Student: The target is tRNA 2-thiouridine synthesizing protein C from Thalassotalea, possibly just one domain of it: MHKVKQVAILNAVAPLALHDSKDALDLALIFGTYEQQTAMFFQGDGVYQVMANQQPETLGIKNHLKTYAALPFYDVETFYVCEESLNKRQLEPNFTVPGAKVLNKTDFAQALTQYDLLFRF

The starting nanobody is: QVQLVESGGGLVQAGGSLRLSCAASGRTSSIYATGWFRQAPGKERESVAAIRWNGDRTHYADSVKGRFTISRDNSKNTVYLQMNSLKPEDTAVYYCAALGGYSRRIIDAEYYWGQGTQVTVSS

With both chains numbered sequentially, where is the site?

Tutor: It spans the target's helical residues D23, A24, L27, I30 and F31, nearby Y34, and the strand from L117 to F121, so it offers hydrophobic surface bordered by charges. All structures and outcomes here are computed, with no lab measurement behind them. Each mutant is compared with the template, the best design so far.

Student: What do D108N and Y111L do in CDR3?

Tutor: This mutant is predicted to bind better and becomes the template. The starting design has no reliable pose, but now N108 hydrogen bonds to target R120, and L111 rests against target D23 and A24. Leucine may fit that helix more easily than bulky tyrosine, though either mutation could be responsible.

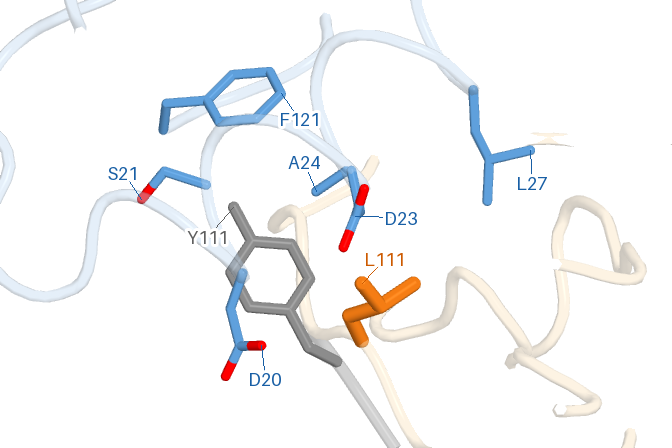
Y111L near target D23, A24 and L27, with the old side chain gray, the new one orange and target residues blue. Throughout, dashed lines are the polar contacts of just the one model drawn; the text counts only contacts that most of the models share.

Student: And I51W with R52F in CDR2?

Tutor: Predicted binding is much weaker. In the template, I51 grazes target F31 and R52 lies against it. The mutant has no dependable pose, perhaps because two new aromatics crowd this part of the loop.

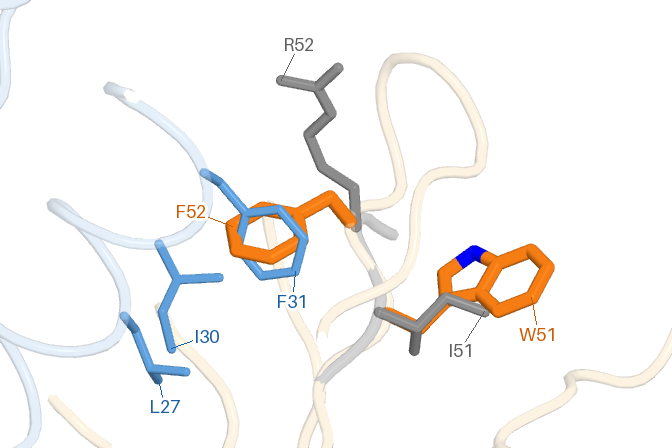
I51W and R52F on the template's pose, near target L27, I30 and F31.

Student: What about L99K and N108Q?

Tutor: They are predicted to be strongly deleterious, and the complex becomes uncertain. L99 normally contacts target L27 and F119, an awkward place for lysine's charge. Glutamine also lengthens the side chain that hydrogen bonds to target R120.

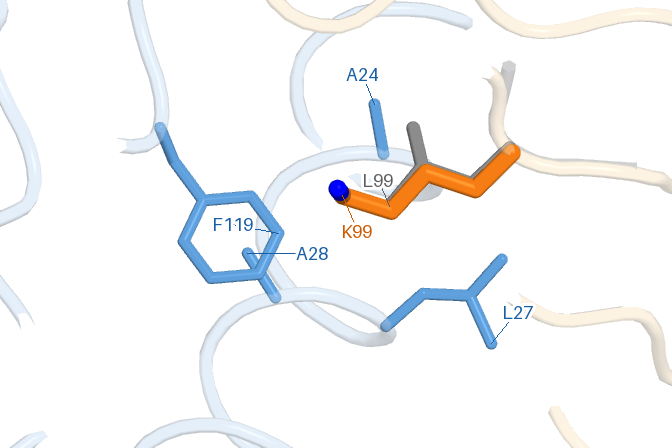
L99K on the template's pose, near target L27, A28 and F119.

Student: How do L99V and R105K fare?

Tutor: The mutant is predicted to bind far worse, with no settled pose. Valine may fall short of target L27 and F119. R105 lies against target D116 and pairs its backbone with target L118; lysine keeps the charge but loses arginine's broad, flat tip.

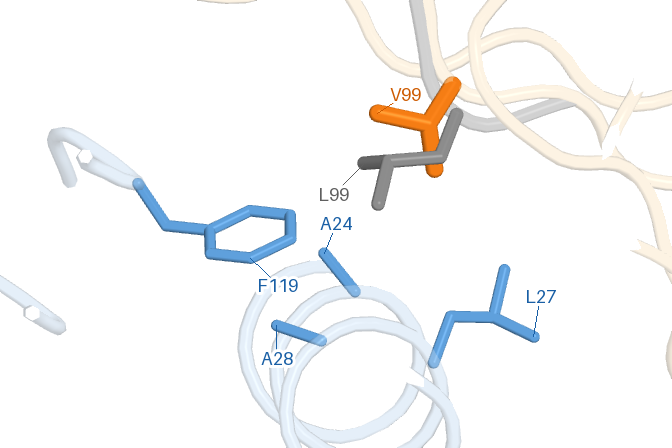
L99V on the template's pose, near target L27, A28 and F119.

Student: What happens with Y32F in CDR1 and I107L in CDR3?

Tutor: Predicted binding drops sharply, and the placement becomes unreliable. Y32 touches target F31, L117 and F119. I107 shares the last two and forms backbone hydrogen bonds with target L118 and R120, like an added strand. Beta-branched isoleucine suits strands better than leucine does, but losing the tyrosine hydroxyl could matter too.

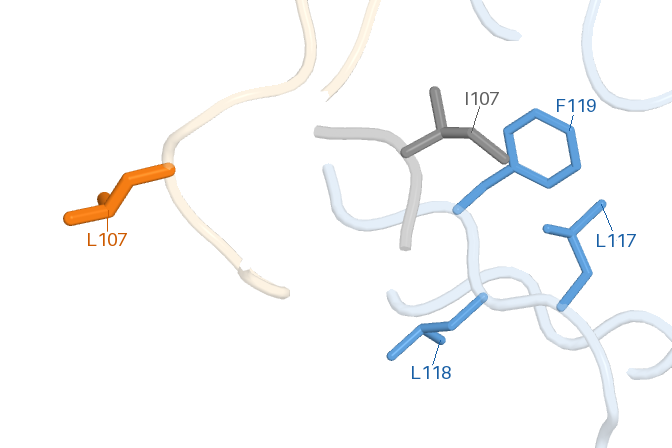
I107L on the template's pose, near target L117, L118 and F119.

Student: And R52H, R105S and I106F together?

Tutor: The set is predicted to be highly deleterious. I106 sits against target L118 and R120, so this mutant alters two neighbors along the paired strand, plus R52's contact with target F31. With no trustworthy pose, the cause stays open.

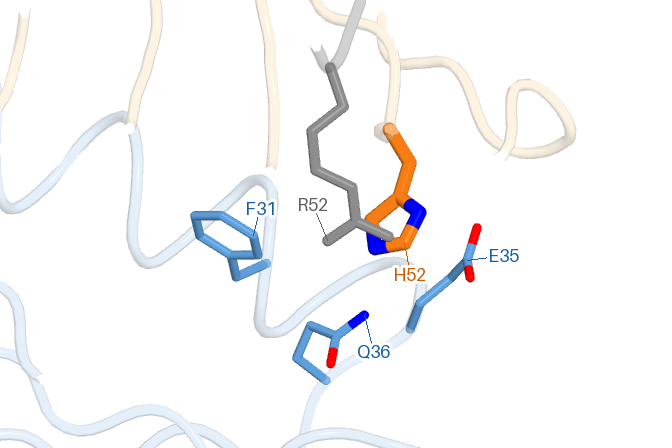
R52H near target F31, E35 and Q36.

Student: What do I51A, T58S and N108G give?

Tutor: Much weaker predicted binding, and no clear pose. I51 and T58 only brush target F31 and Y34, respectively, which explains little. Glycine gives up N108's hydrogen bond to target R120 and may loosen CDR3.

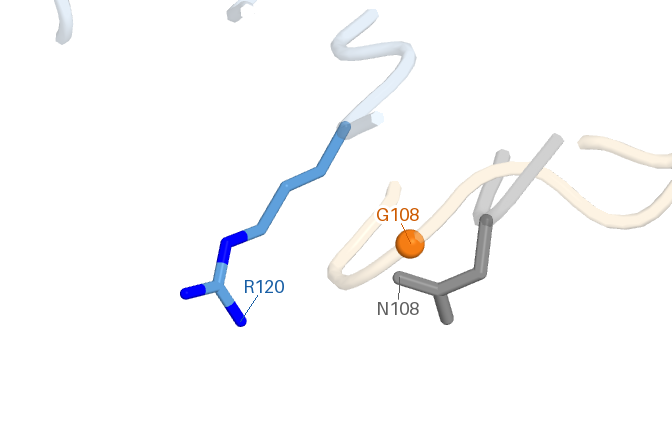
N108G near target R120.

Student: How about A50I, R52G and R105A?

Tutor: This mutant is predicted to bind far worse and cannot be placed with confidence. A50 and R52 both meet target F31, so one contact gets bulkier while the other loses its side chain. Alanine also removes most of what R105 lays against target D116.

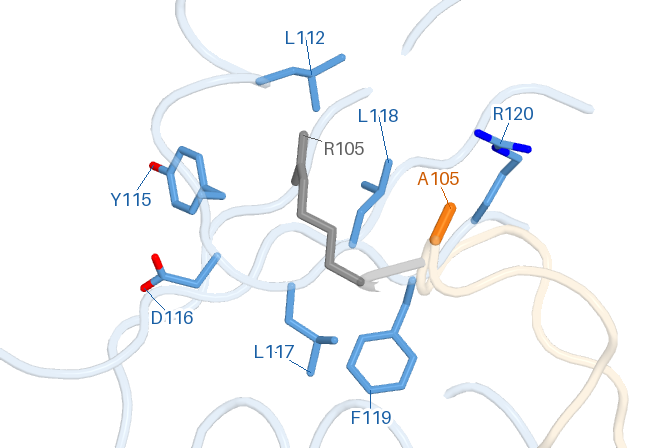
R105A on the template's pose, near target D116, L117 and L118.

Student: What comes of R57I, Y102E and A109G?

Tutor: Predicted binding is stronger, and all three enter the template. I57 gives up arginine's salt bridge to target E35, keeps contact with target F31 and Y34, and adds target H2; a hydrophobic side chain plausibly suits those rings. Y102 skimmed target L117, whereas E102 skims the oppositely charged target R120. G109 loses alanine's contact with target F121 but retains the backbone bond to target R120 and adds one to target S21.

Elsewhere, R105 gains a hydrogen bond to the backbone of target D116, while framework R45 and W113 lose their bonds to target D20. No single mutation can take the credit.

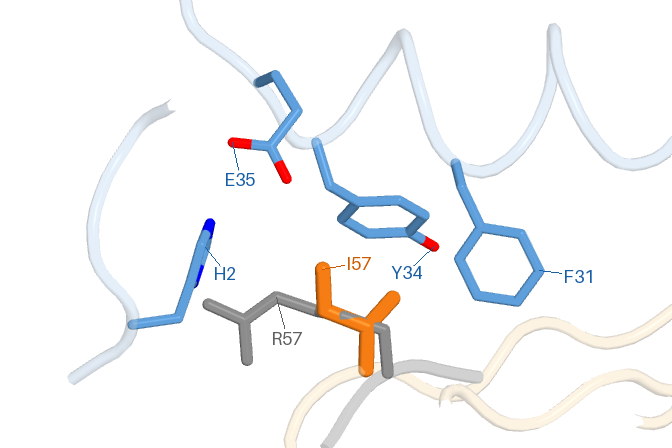
R57I near target H2, F31, Y34 and E35.

Student: And I57L, L99N and L111P?

Tutor: The mutant is predicted to bind worse. L57 keeps target F31 and Y34 but misses H2. Polar N99 touches target L27 instead of F119, and P111 keeps target A24 but not D23. Hydrogen bonds from R105, N108 and G109 also disappear, possibly because proline distorts CDR3.

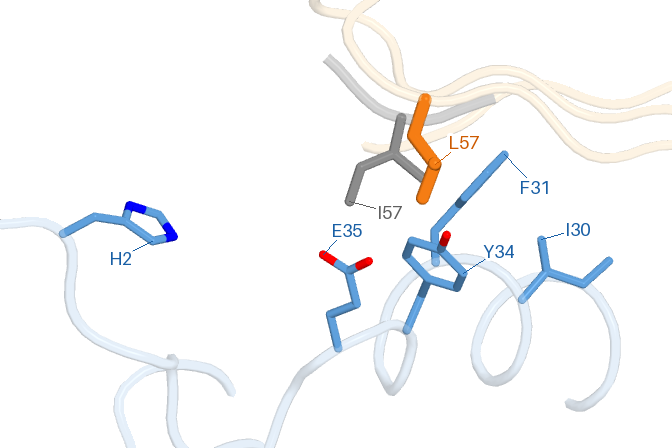
I57L near target H2, F31 and Y34.

Student: What about I51M, D56Y and E110V?

Tutor: They are predicted to be very deleterious, leaving no credible pose. D56 rests on target H2, while I51 and E110 hardly reach target F31 and A24. Such sparse contacts don't explain the loss.

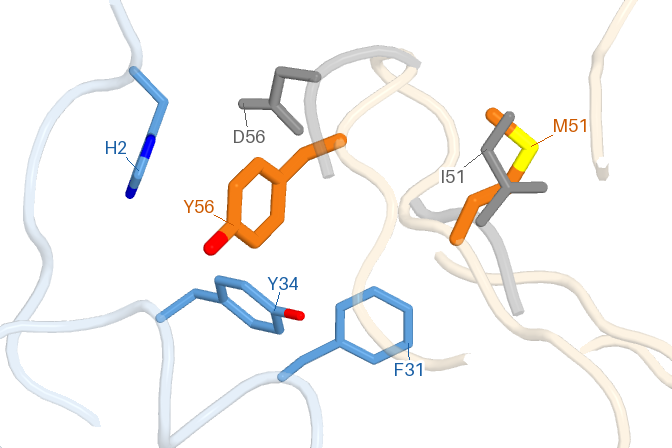
D56Y and I51M on the template's pose, near target H2, F31 and Y34.

Student: How do R52K, D56S and G109T turn out?

Tutor: Predicted binding is far weaker, with the pose in doubt. In this template, R52 contacts target F31 and forms a salt bridge with target E35, and D56 touches target H2. Threonine may crowd the spot where G109's backbone bonds to target S21 and R120.

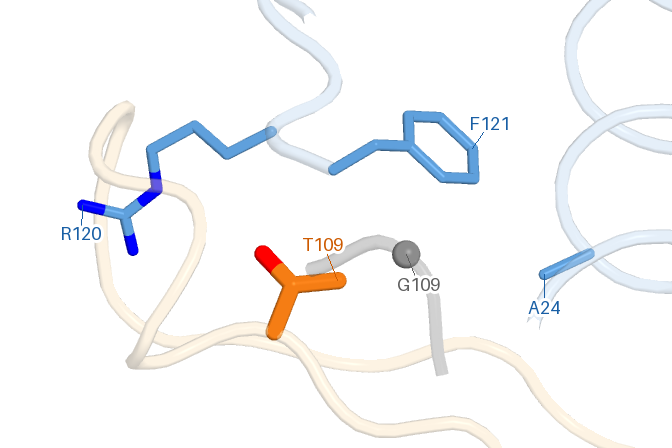
G109T on the template's pose, near target A24, R120 and F121.

Student: And R52N, G100L and G101A?

Tutor: This mutant is predicted to bind better and takes over as the template. N52 still touches target F31 but loses the salt bridge to target E35, so that bridge appears dispensable. Positions 100 and 101 make no steady contact before or after; replacing their glycines might stiffen CDR3.

R45 regains its salt bridge to target D20, and R105 bonds to the backbone of target L112 instead of D116. The hydrogen bonds from N108 to target R120 and from G109 to target S21 vanish, so contacts alone don't explain the gain.

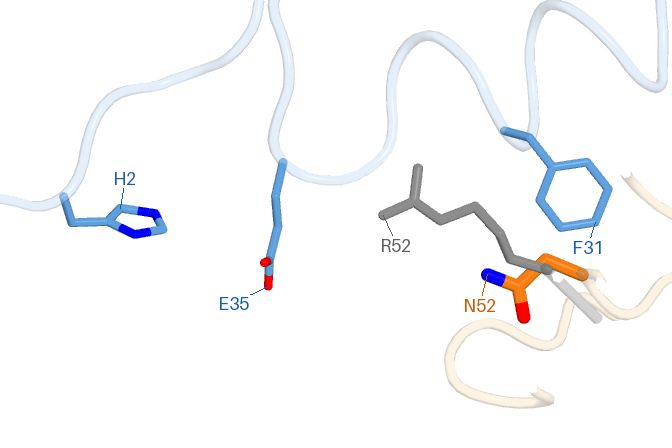
R52N near target H2, F31 and E35.

Student: What do I57K, R105K and L111I do?

Tutor: Predicted binding is much weaker. The pose shifts, although K57 still meets target F31 and Y34, and I111 adds target L27 to its contacts. R105 hydrogen bonds to the backbone of target L112, Y115 and L118, whereas K105 only grazes L118, suggesting that charge alone cannot replace arginine. The salt bridges from R45 to target D20 and from E102 to target R120 also break.

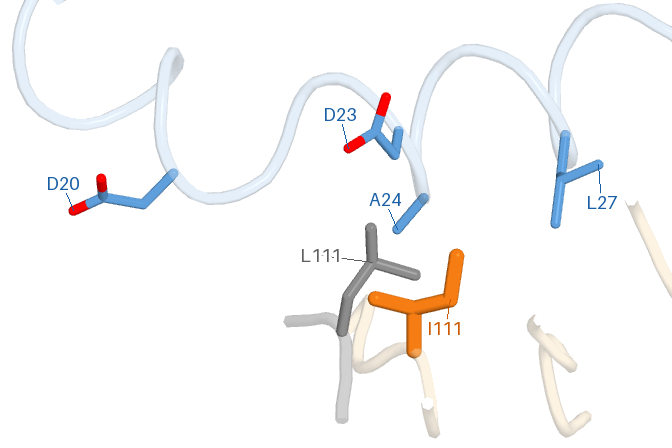
L111I near target D23, A24 and L27.

Student: What about A33P, I57K and I107L?

Tutor: The mutant is predicted to bind far worse and has no convincing pose. Proline constrains CDR1 where A33 touches target F31, lysine puts a charge beside target F31 and Y34, and leucine again alters the strand pairing with target L118 and R120. Any of these could contribute.

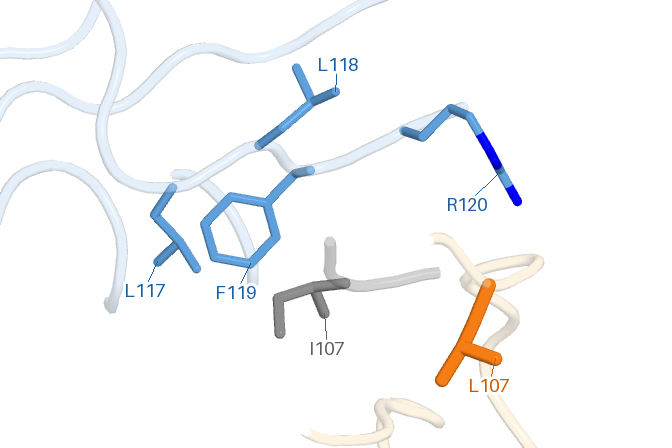
I107L on the template's pose, near target L117 through R120.

Student: And Y32N, I57T and I106L?

Tutor: They are predicted to be strongly deleterious. N32 merely brushes target L117, where tyrosine also covered target F31 and F119, and T57 keeps target Y34 but loses F31. L106 adds target F119, yet the pose shifts and the R45 and E102 salt bridges go. Reduced cover over the target's aromatics is a plausible cause.

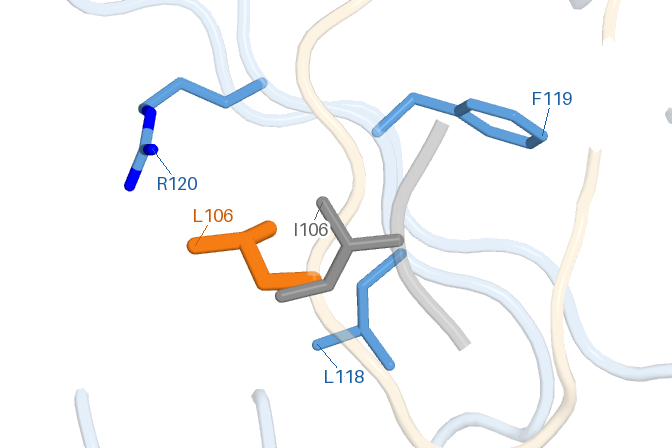
I106L near target L118, F119 and R120.

Student: Which design comes out best overall?

Tutor: The template carrying R52N, R57I, G100L, G101A, Y102E, D108N, A109G and Y111L: QVQLVESGGGLVQAGGSLRLSCAASGRTSSIYATGWFRQAPGKERESVAAINWNGDITHYADSVKGRFTISRDNSKNTVYLQMNSLKPEDTAVYYCAALLAESRRIINGELYWGQGTQVTVSS

It is predicted to bind far better than the start, though its modelled interface is only moderately confident.

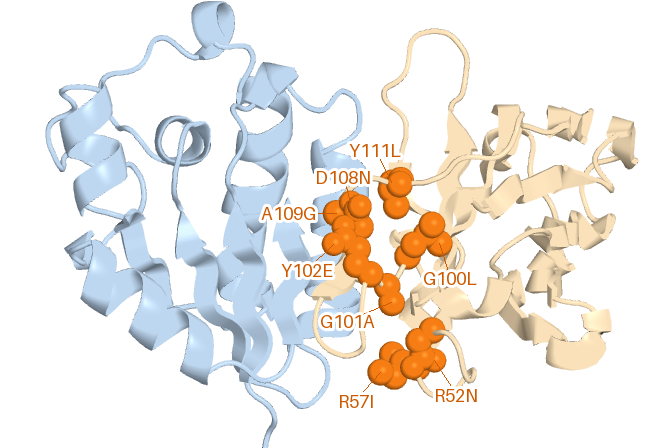
The final complex, with the target pale blue, the binder pale orange and side chains that differ from the start as orange spheres.

Student: So what does this target want from a binder?

Tutor: The predictions favor a CDR3 that pairs with the target's strand, using the backbones of R105, I107 and G109 against target L118 and R120. They favor arginine at 105, isoleucines at 106 and 107, and a small residue at 109.

They also favor hydrophobic cover: Y32 over target F31, L117 and F119, L99 against target L27 and F119, I57 against target F31 and Y34, and L111 on target D23 and A24. Compact A33, A50 and N52 surround target F31. At the rim, the binder's E44 pairs with target K66, R45 with target D20 and D23, and E102 with target R120.

Since mutations always come in groups, the warnings are tentative. The predictions argue against polar or smaller residues at 99, lysine at 57, and proline at 33 or 111. Even conservative swaps such as R105K and I107L appear only in mutants with much weaker predicted binding.